Q: The target is the methylated-DNA-[protein]-cysteine S-methyltransferase DNA binding domain-containing protein from Planctomycetaceae.

Target sequence: MASTRAPAVAEVLWELKRADKLATYCNIATRAGFSAGANGRAMITCMKTIRRDWPHLQWWRAIRDDRTVLAGEHAEELEEWGATITPSEEDRVLVEFDEETKLMIWNEDGSQELANASDDDSEDNDEGGEEE

Starting minibinder: SLAGMSPDERAEFEALRRLSRLNIDDAAEAIEKGRFSEAVRRELRRMREELKRLFAENRFDDFKRVLREFYELIERQ

A model of the two together, with the target as the first chain:
Amino acid sequence: MASTRAPAVAEVLWELKRADKLATYCNIATRAGFSAGANGRAMITCMKTIRRDWPHLQWWRAIRDDRTVLAGEHAEELEEWGATITPSEEDRVLVEFDEETKLMIWNEDGSQELANASDDDSEDNDEGGEEE
Amino acid sequence: SLAGMSPDERAEFEALRRLSRLNIDDAAEAIEKGRFSEAVRRELRRMREELKRLFAENRFDDFKRVLREFYELIERQ
């Protein structure tokens, strides 16, 4: 019954704080051991839990894969941190920042063999683990 | 799994302990760096001592509740 997704995401947010970097929903979820799901739905759920239970964590370091966030508090935190905020569709804004130095990348991006194998080689991705 | 915990329960327990420890440290910084009246600062310190006690007792639900109250008090200043 115990859910480990939100606590795992919270630990990744602490990694980001120490590195002073941002990360995308997909990469955070992968780092935390799960899939962000369609349109990042699983991550959105985790972030709601984190903001409720751990309100002081720097949740704003997680951004959508297309580099957008909701206008308002999320955008304000990123702008204060140093990102450039540009209006986008509806209530979303585009987050521009120095991705070369400030985007956190775990082995997902550069490690073709292990990253690909990690998607299917981890003990968690056994043939029998399709019940979900 | 000294307490008979499953691997999943053990992982959640360890994650909550790590997060709680970090929150206790963050609370100390918030008290020290904030601008509060003496009465509010005293109350925040009392809450942090309660957080430390709840952490030592592994009472995570109560810990989260007190932590929320702690930051709500800060927000109302």

A: All structures and binding effects here come from computation, not measurement.

Q: In the binder's third helix, Leu67 rests against target Trp54 and His56, and Tyr71 against His56. With Leu67→Tyr + Tyr71→Asn, does the binder hold on any differently?

A: Yes, it is predicted to lose hold, so the starting design remains the baseline. No reliable bound arrangement emerges to show which mutation is responsible.

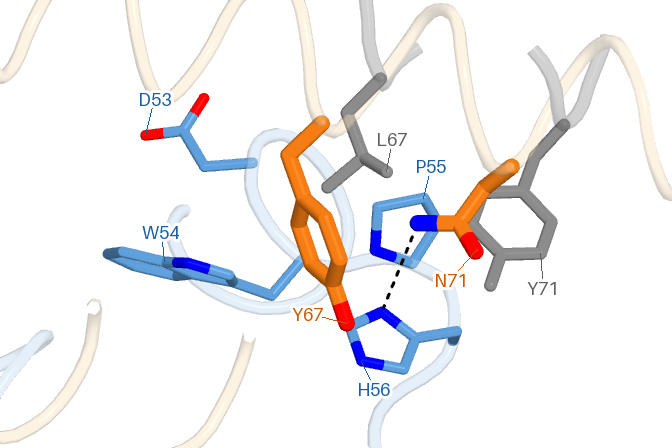
Leu67→Tyr + Tyr71→Asn near target Trp54 and His56, with old side chains gray, new ones orange and target residues blue. These views use one predicted model apiece and draw its polar contacts as dashes; only those that persist from model to model count as bonds in the text.

Q: In the binder's first helix, Leu19 touches target Pro7, Ala10 and Trp54, while Asn23 hydrogen-bonds to target His56. How does Leu19→Met + Asn23→Leu compare with the baseline?

A: Predicted binding is comparable, and neither is kept. Met19 meets target Ala10 and Glu11, Leu23 only grazes the target, and binder Phe63 and Leu67 lose contact with Trp54.

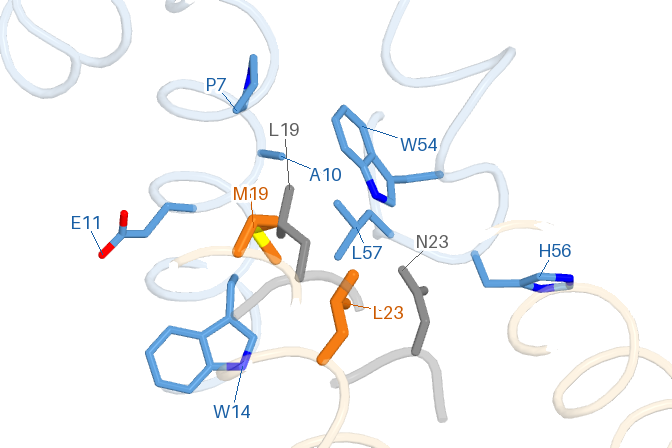
Leu19→Met + Asn23→Leu near target Ala10, Glu11, Trp54 and His56.

Q: Binder Asp8 just brushes target Thr4. Should the Asp8→Ser variant bind worse?

A: No, it is expected to bind about the same and is set aside. Serine makes no lasting contact, suggesting a peripheral position.

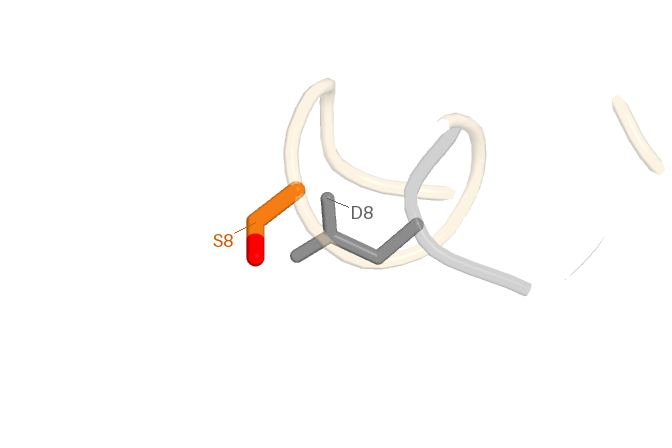
Asp8→Ser, with no target residue close enough to draw.

Q: Binder Glu12 skims target Ala2, Ser3 and Thr4. Does Glu12→Arg change the hold?

A: Not really, in the predictions, so the baseline stays. Arginine settles against target Thr4, while binder Phe63 loses target Trp54.

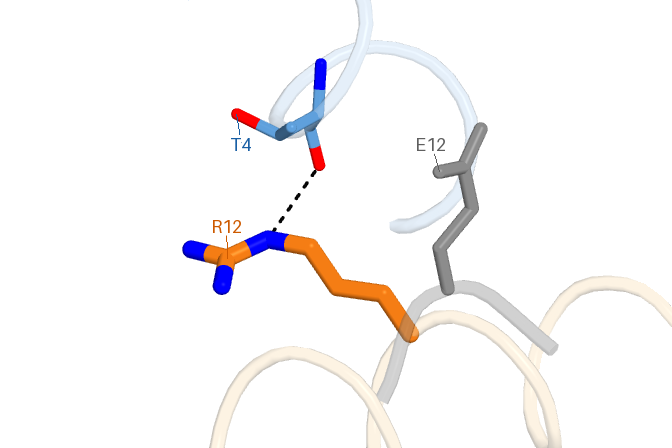
Glu12→Arg near target Thr4, with the old binder overlaid on the new pose.

Q: Binder Ala15, in the first helix, lies against target Pro7. Following Ala15→Ser, how does binding compare?

A: It is predicted to be better, and this becomes the baseline. Serine hydrogen-bonds to target Glu11 and the backbone of Ala8, and binder Leu19 also reaches Glu11. A small hydroxyl probably suits these nearby polar groups.

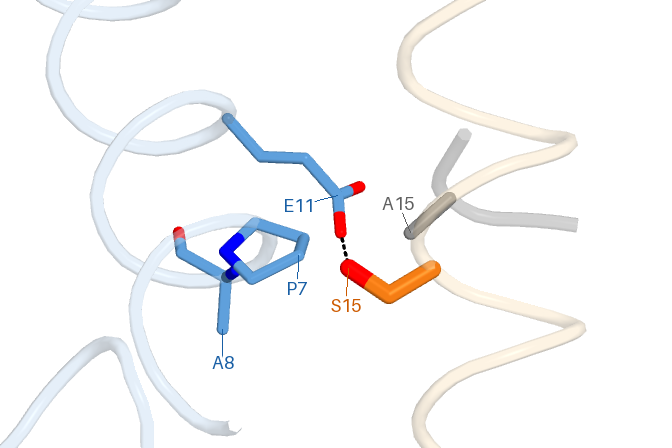
Ala15→Ser near target Pro7, Ala8 and Glu11.

Q: With Ser15 in place, binder Glu12 hardly reaches target Thr4. Should Glu12→Arg bind worse here?

A: Yes, the prediction is worse, so Glu12 stays. Arginine again lies against Thr4, and the contacts don't explain the different outcome.

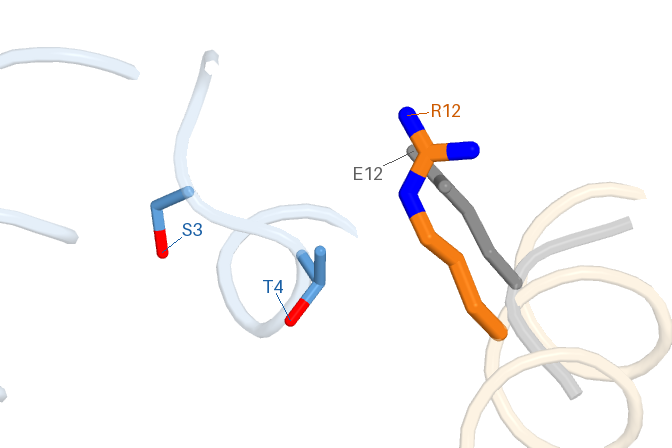
Glu12→Arg near target Ser3 and Thr4.

Q: Binder Asn23 still hydrogen-bonds to target His56. If we swap in Asn23→Leu alone, does the hold change?

A: Yes, it is predicted to hold far better and becomes the baseline. Leucine packs against His56, and binder Leu16 and Asp26 gain contacts with target Trp54 and Trp14, respectively. Nonpolar contact with the rings may outweigh the losses, which include Ser15's bond to target Glu11 and Asp26's salt bridge to target Lys17. Earlier, Met19 or the absence of Ser15 may have masked this benefit.

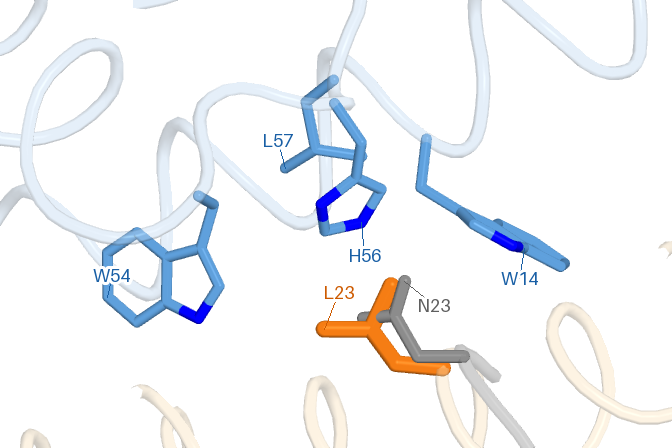
Asn23→Leu near target Trp14, Trp54, His56 and Leu57.

Q: Binder Tyr71 leans on target His56. How does Tyr71→Asn alone compare?

A: Modelled binding is comparable, and Tyr71 stays. Asparagine still touches His56, so the ring seems dispensable. That points to Tyr67 as the problem in the first variant, although the baseline has since changed.

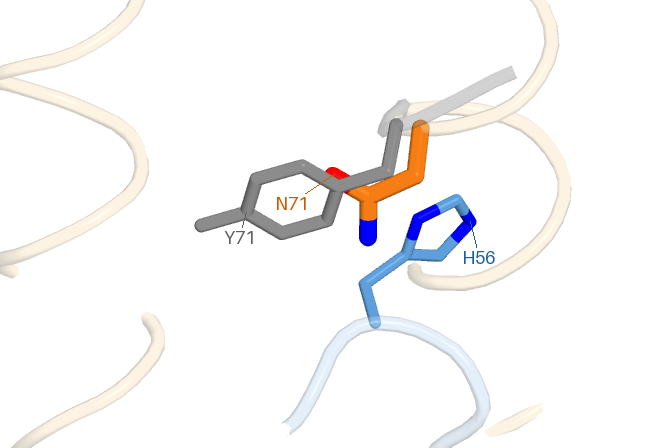
Tyr71→Asn beside target His56.

Q: Binder Leu19 sits among target Pro7, Ala10, Glu11 and Trp54. Should we expect Leu19→Trp to bind worse?

A: Yes, far worse by prediction, so it is dropped. Tryptophan additionally reaches target Trp14 and Leu57, but binder Glu12, Leu16 and Leu23 lose target Thr4, Trp54 and His56, respectively. Its bulk probably pushes its neighbors off the surface.

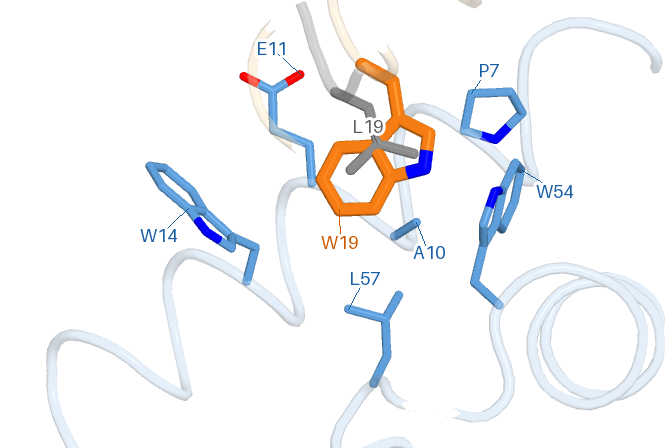
Leu19→Trp among target Pro7, Ala10, Trp14, Trp54 and Leu57.

Q: Binder Leu16 shares target Pro7 and Trp54 with Leu19. Does Leu16→Trp + Leu19→Tyr alter the hold?

A: Yes, the computed hold is far weaker, and both leucines stay. Both new rings contact target Trp54, but binder Leu23 and Leu67 lose target His56. Crowding is again plausible, though neither mutation can be singled out.

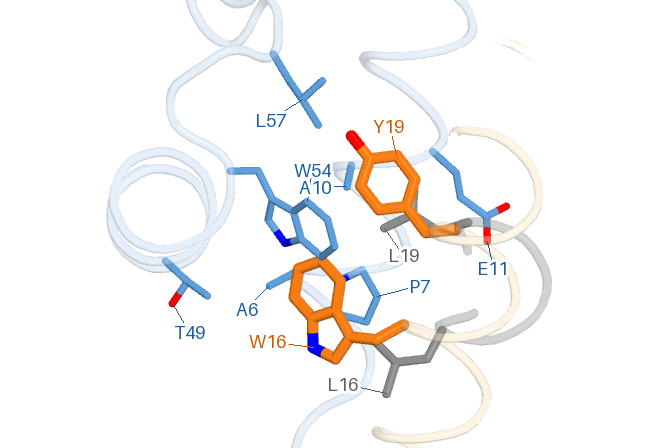
Leu16→Trp + Leu19→Tyr near target Ala6, Pro7, Ala10 and Trp54.

Q: Binder Glu12 now rests on target Thr4. How does Glu12→Asp compare with the baseline?

A: It is predicted to bind comparably and is not kept. Aspartate hydrogen-bonds to target Ser3 and the backbones of Thr4 and Arg5, and forms a salt bridge with Arg5. These bonds may merely replace ones to water.

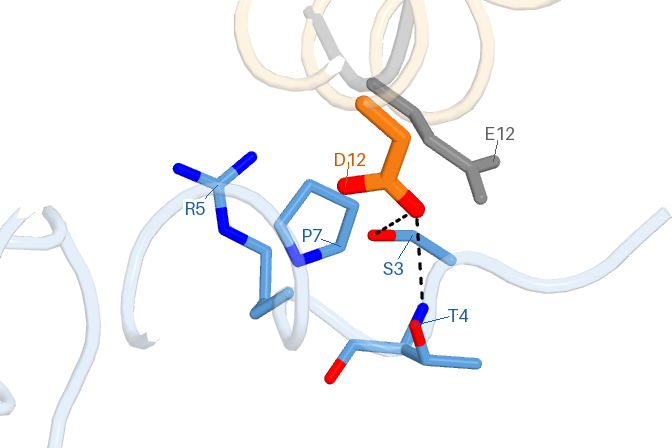
Glu12→Asp near target Ser3, Thr4 and Arg5.

Q: Binder Leu22 contacts target Glu11 and Trp14, and Leu67 contacts target His56. Should Leu22→Asn + Leu67→Gly bind worse?

A: No, it is expected to bind better, and both enter the baseline. Asn22 keeps Trp14 and hydrogen-bonds to His56, while Gly67 only grazes target Pro55. Binder Ser15 regains its bond to target Glu11, and Asp26 trades its Trp14 bond for target Lys17 and His56. The new hydrogen bond, the room left by glycine, or both may help.

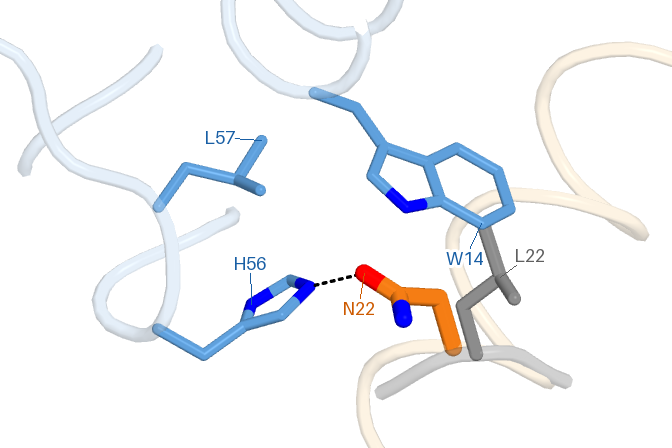
Leu22→Asn near target Trp14 and His56, with the old binder overlaid on the new pose.

Q: Binder Leu19 still sits by target Pro7, Ala10, Glu11 and Trp54, while Lys64 in the third helix forms a salt bridge with target Asp53. Does Leu19→Tyr + Lys64→Ala hold any differently?

A: Yes, its predicted hold is far weaker, so it is discarded. No dependable pose emerges. An oversized ring at 19 or the missing charge at 64 could be responsible.

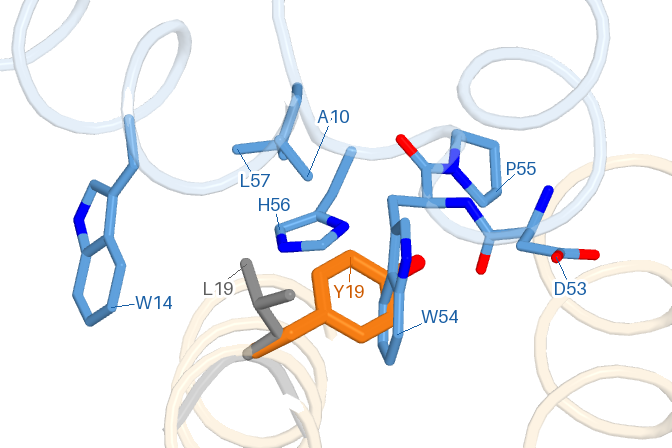
Leu19→Tyr near target Ala10, Trp14 and Trp54, with the variant overlaid on the earlier pose.

Q: Binder Asn22 touches target Trp14 and bonds to His56, and Lys64 pairs with target Asp53. Following Asn22→Leu + Lys64→Ile, how does binding compare?

A: It is computed to be far worse, and the baseline stands. Leu22 touches Trp14, and Ile64 touches target Asp53 and Trp54, but the hydrogen bond and salt bridge are gone. Either loss could matter.

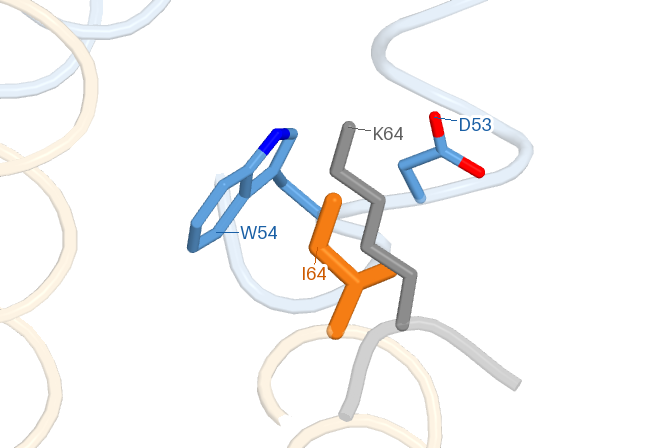
Lys64→Ile near target Asp53 and Trp54.

Q: Binder Arg18, in the first helix, forms a salt bridge with target Glu11. Should Arg18→Glu bind worse?

A: Yes, predicted binding is far worse, so Arg18 stays. Glutamate scarcely reaches Glu11, probably because attraction has become repulsion.

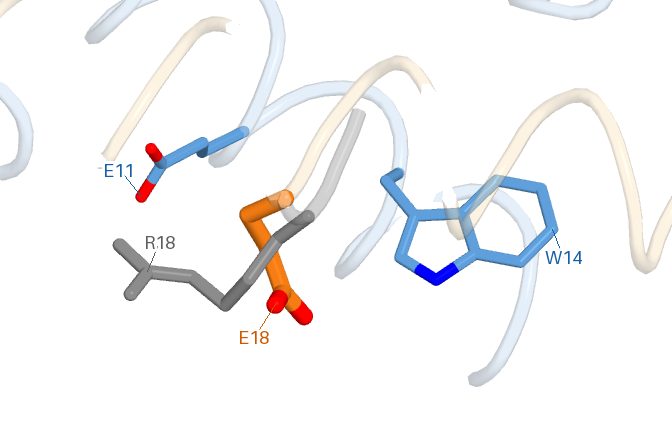
Arg18→Glu near target Glu11 and Trp14.

Q: Binder Leu23 lies against target Trp54 and His56, and Lys64 pairs with target Asp53. Does Leu23→Gln + Lys64→Arg change the hold?

A: Yes, the modelled hold is far weaker, and neither is kept. Glutamine retains both contacts and hydrogen-bonds to His56, while arginine keeps the salt bridge and adds Trp54. The contacts don't explain the drop, though a cost for burying a polar group at 23 would fit leucine's advantage over asparagine.

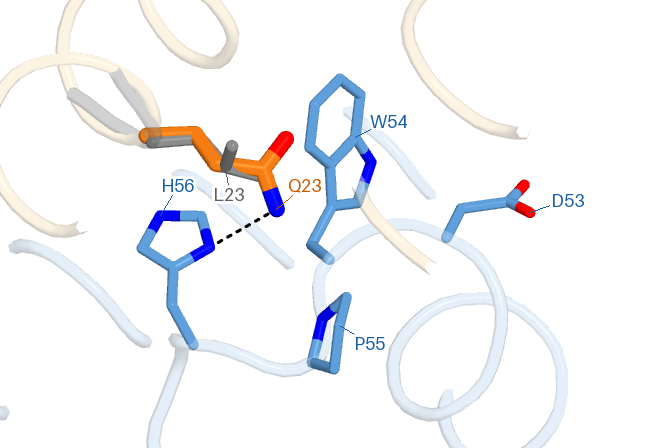
Leu23→Gln near target Trp54 and His56.

Q: Binder Glu12 now lightly brushes target Ser3, Thr4 and Pro7. How does Glu12→Tyr compare?

A: Predicted binding is comparable, so Glu12 stays. Tyrosine sits more fully against those residues, but binder Phe63 loses target Trp54, perhaps offsetting any gain.

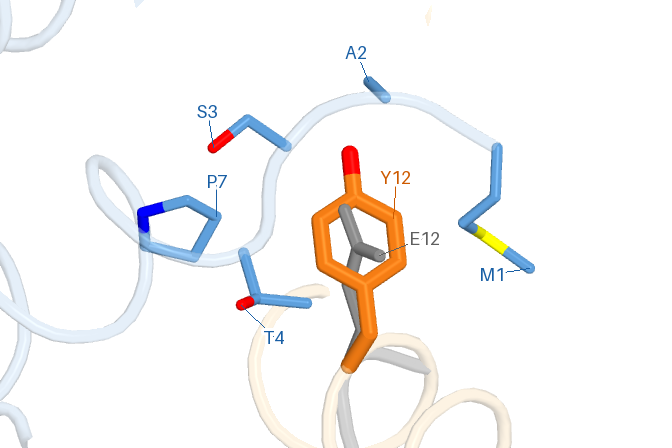
Glu12→Tyr near target Ser3, Thr4 and Pro7, with the old binder overlaid on the new pose.

Q: Binder Glu12 has those same light contacts, and Ser15 hydrogen-bonds to target Glu11. Should Glu12→Gln + Ser15→Ala bind worse?

A: No, it is expected to bind about the same, leaving the baseline unchanged. Both new residues only skim the target. Serine's bond may matter less in this setting, or glutamine may compensate.

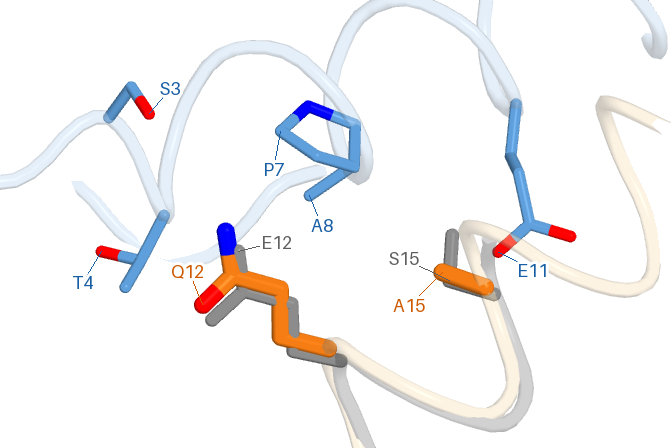
Glu12→Gln + Ser15→Ala near target Thr4, Pro7 and Glu11.

Q: Binder Ser20, in the first helix, just grazes target Trp54. With Ser20→Asn, is the hold any different?

A: Yes, it is predicted to be far weaker, so Ser20 stays. There is no trustworthy pose to explain why, though a larger side chain may not fit beside Trp54.

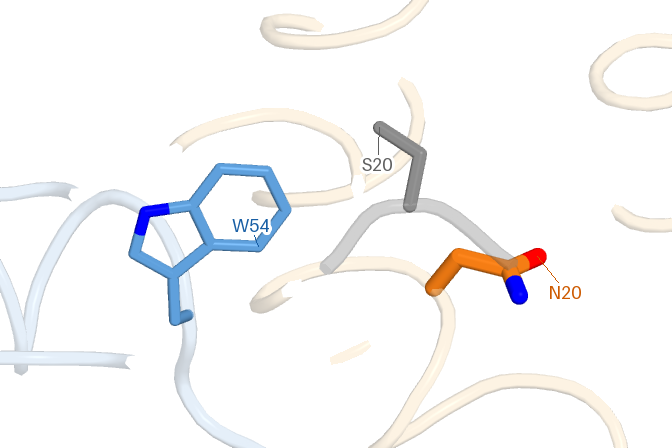
Ser20→Asn beside target Trp54, with the variant overlaid on the earlier pose.

Q: Which design comes out best overall?

A: The one carrying Ala15→Ser + Leu22→Asn + Asn23→Leu + Leu67→Gly. It is predicted to bind far better than the start, with a confidently modelled interface.

Its sequence: SLAGMSPDERAEFESLRRLSRNLIDDAAEAIEKGRFSEAVRRELRRMREELKRLFAENRFDDFKRVGREFYELIERQ

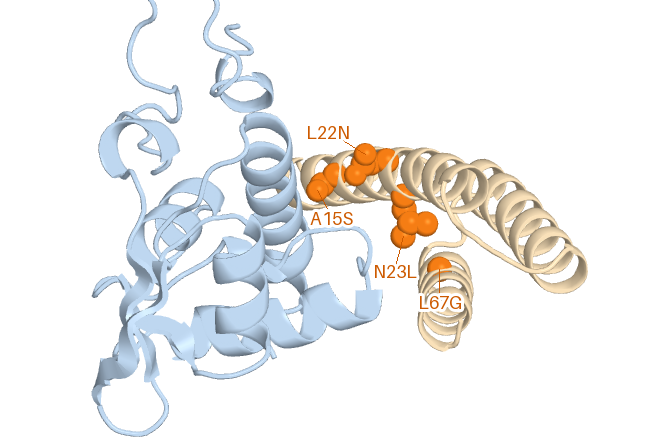
The final complex, with the target pale blue, the binder pale orange and side chains that differ from the start as orange spheres.

Q: What does this target want from a binder?

A: The predictions favor moderately sized nonpolar side chains along the binder's first helix: Leu16 and Leu19 against target Pro7 and Trp54, and Leu23, the clearest gain, against target Trp54 and His56.

Around these, they favor complementary charges and small polar groups. Binder Arg18 pairs with target Glu11, which Ser15 also bonds to, though serine's benefit may depend on context. Binder Lys64 at target Asp53, Asn22 at target His56, and Gly67 also look useful, but their evidence comes only from paired mutations. Binder positions 8, 12 and 71 show no gain from the replacements tried, even where contacts are added.

The predictions disfavor aromatic bulk at binder position 19, negative charge at 18, asparagine at 20 and, probably, polar amides at 23 and tyrosine at 67.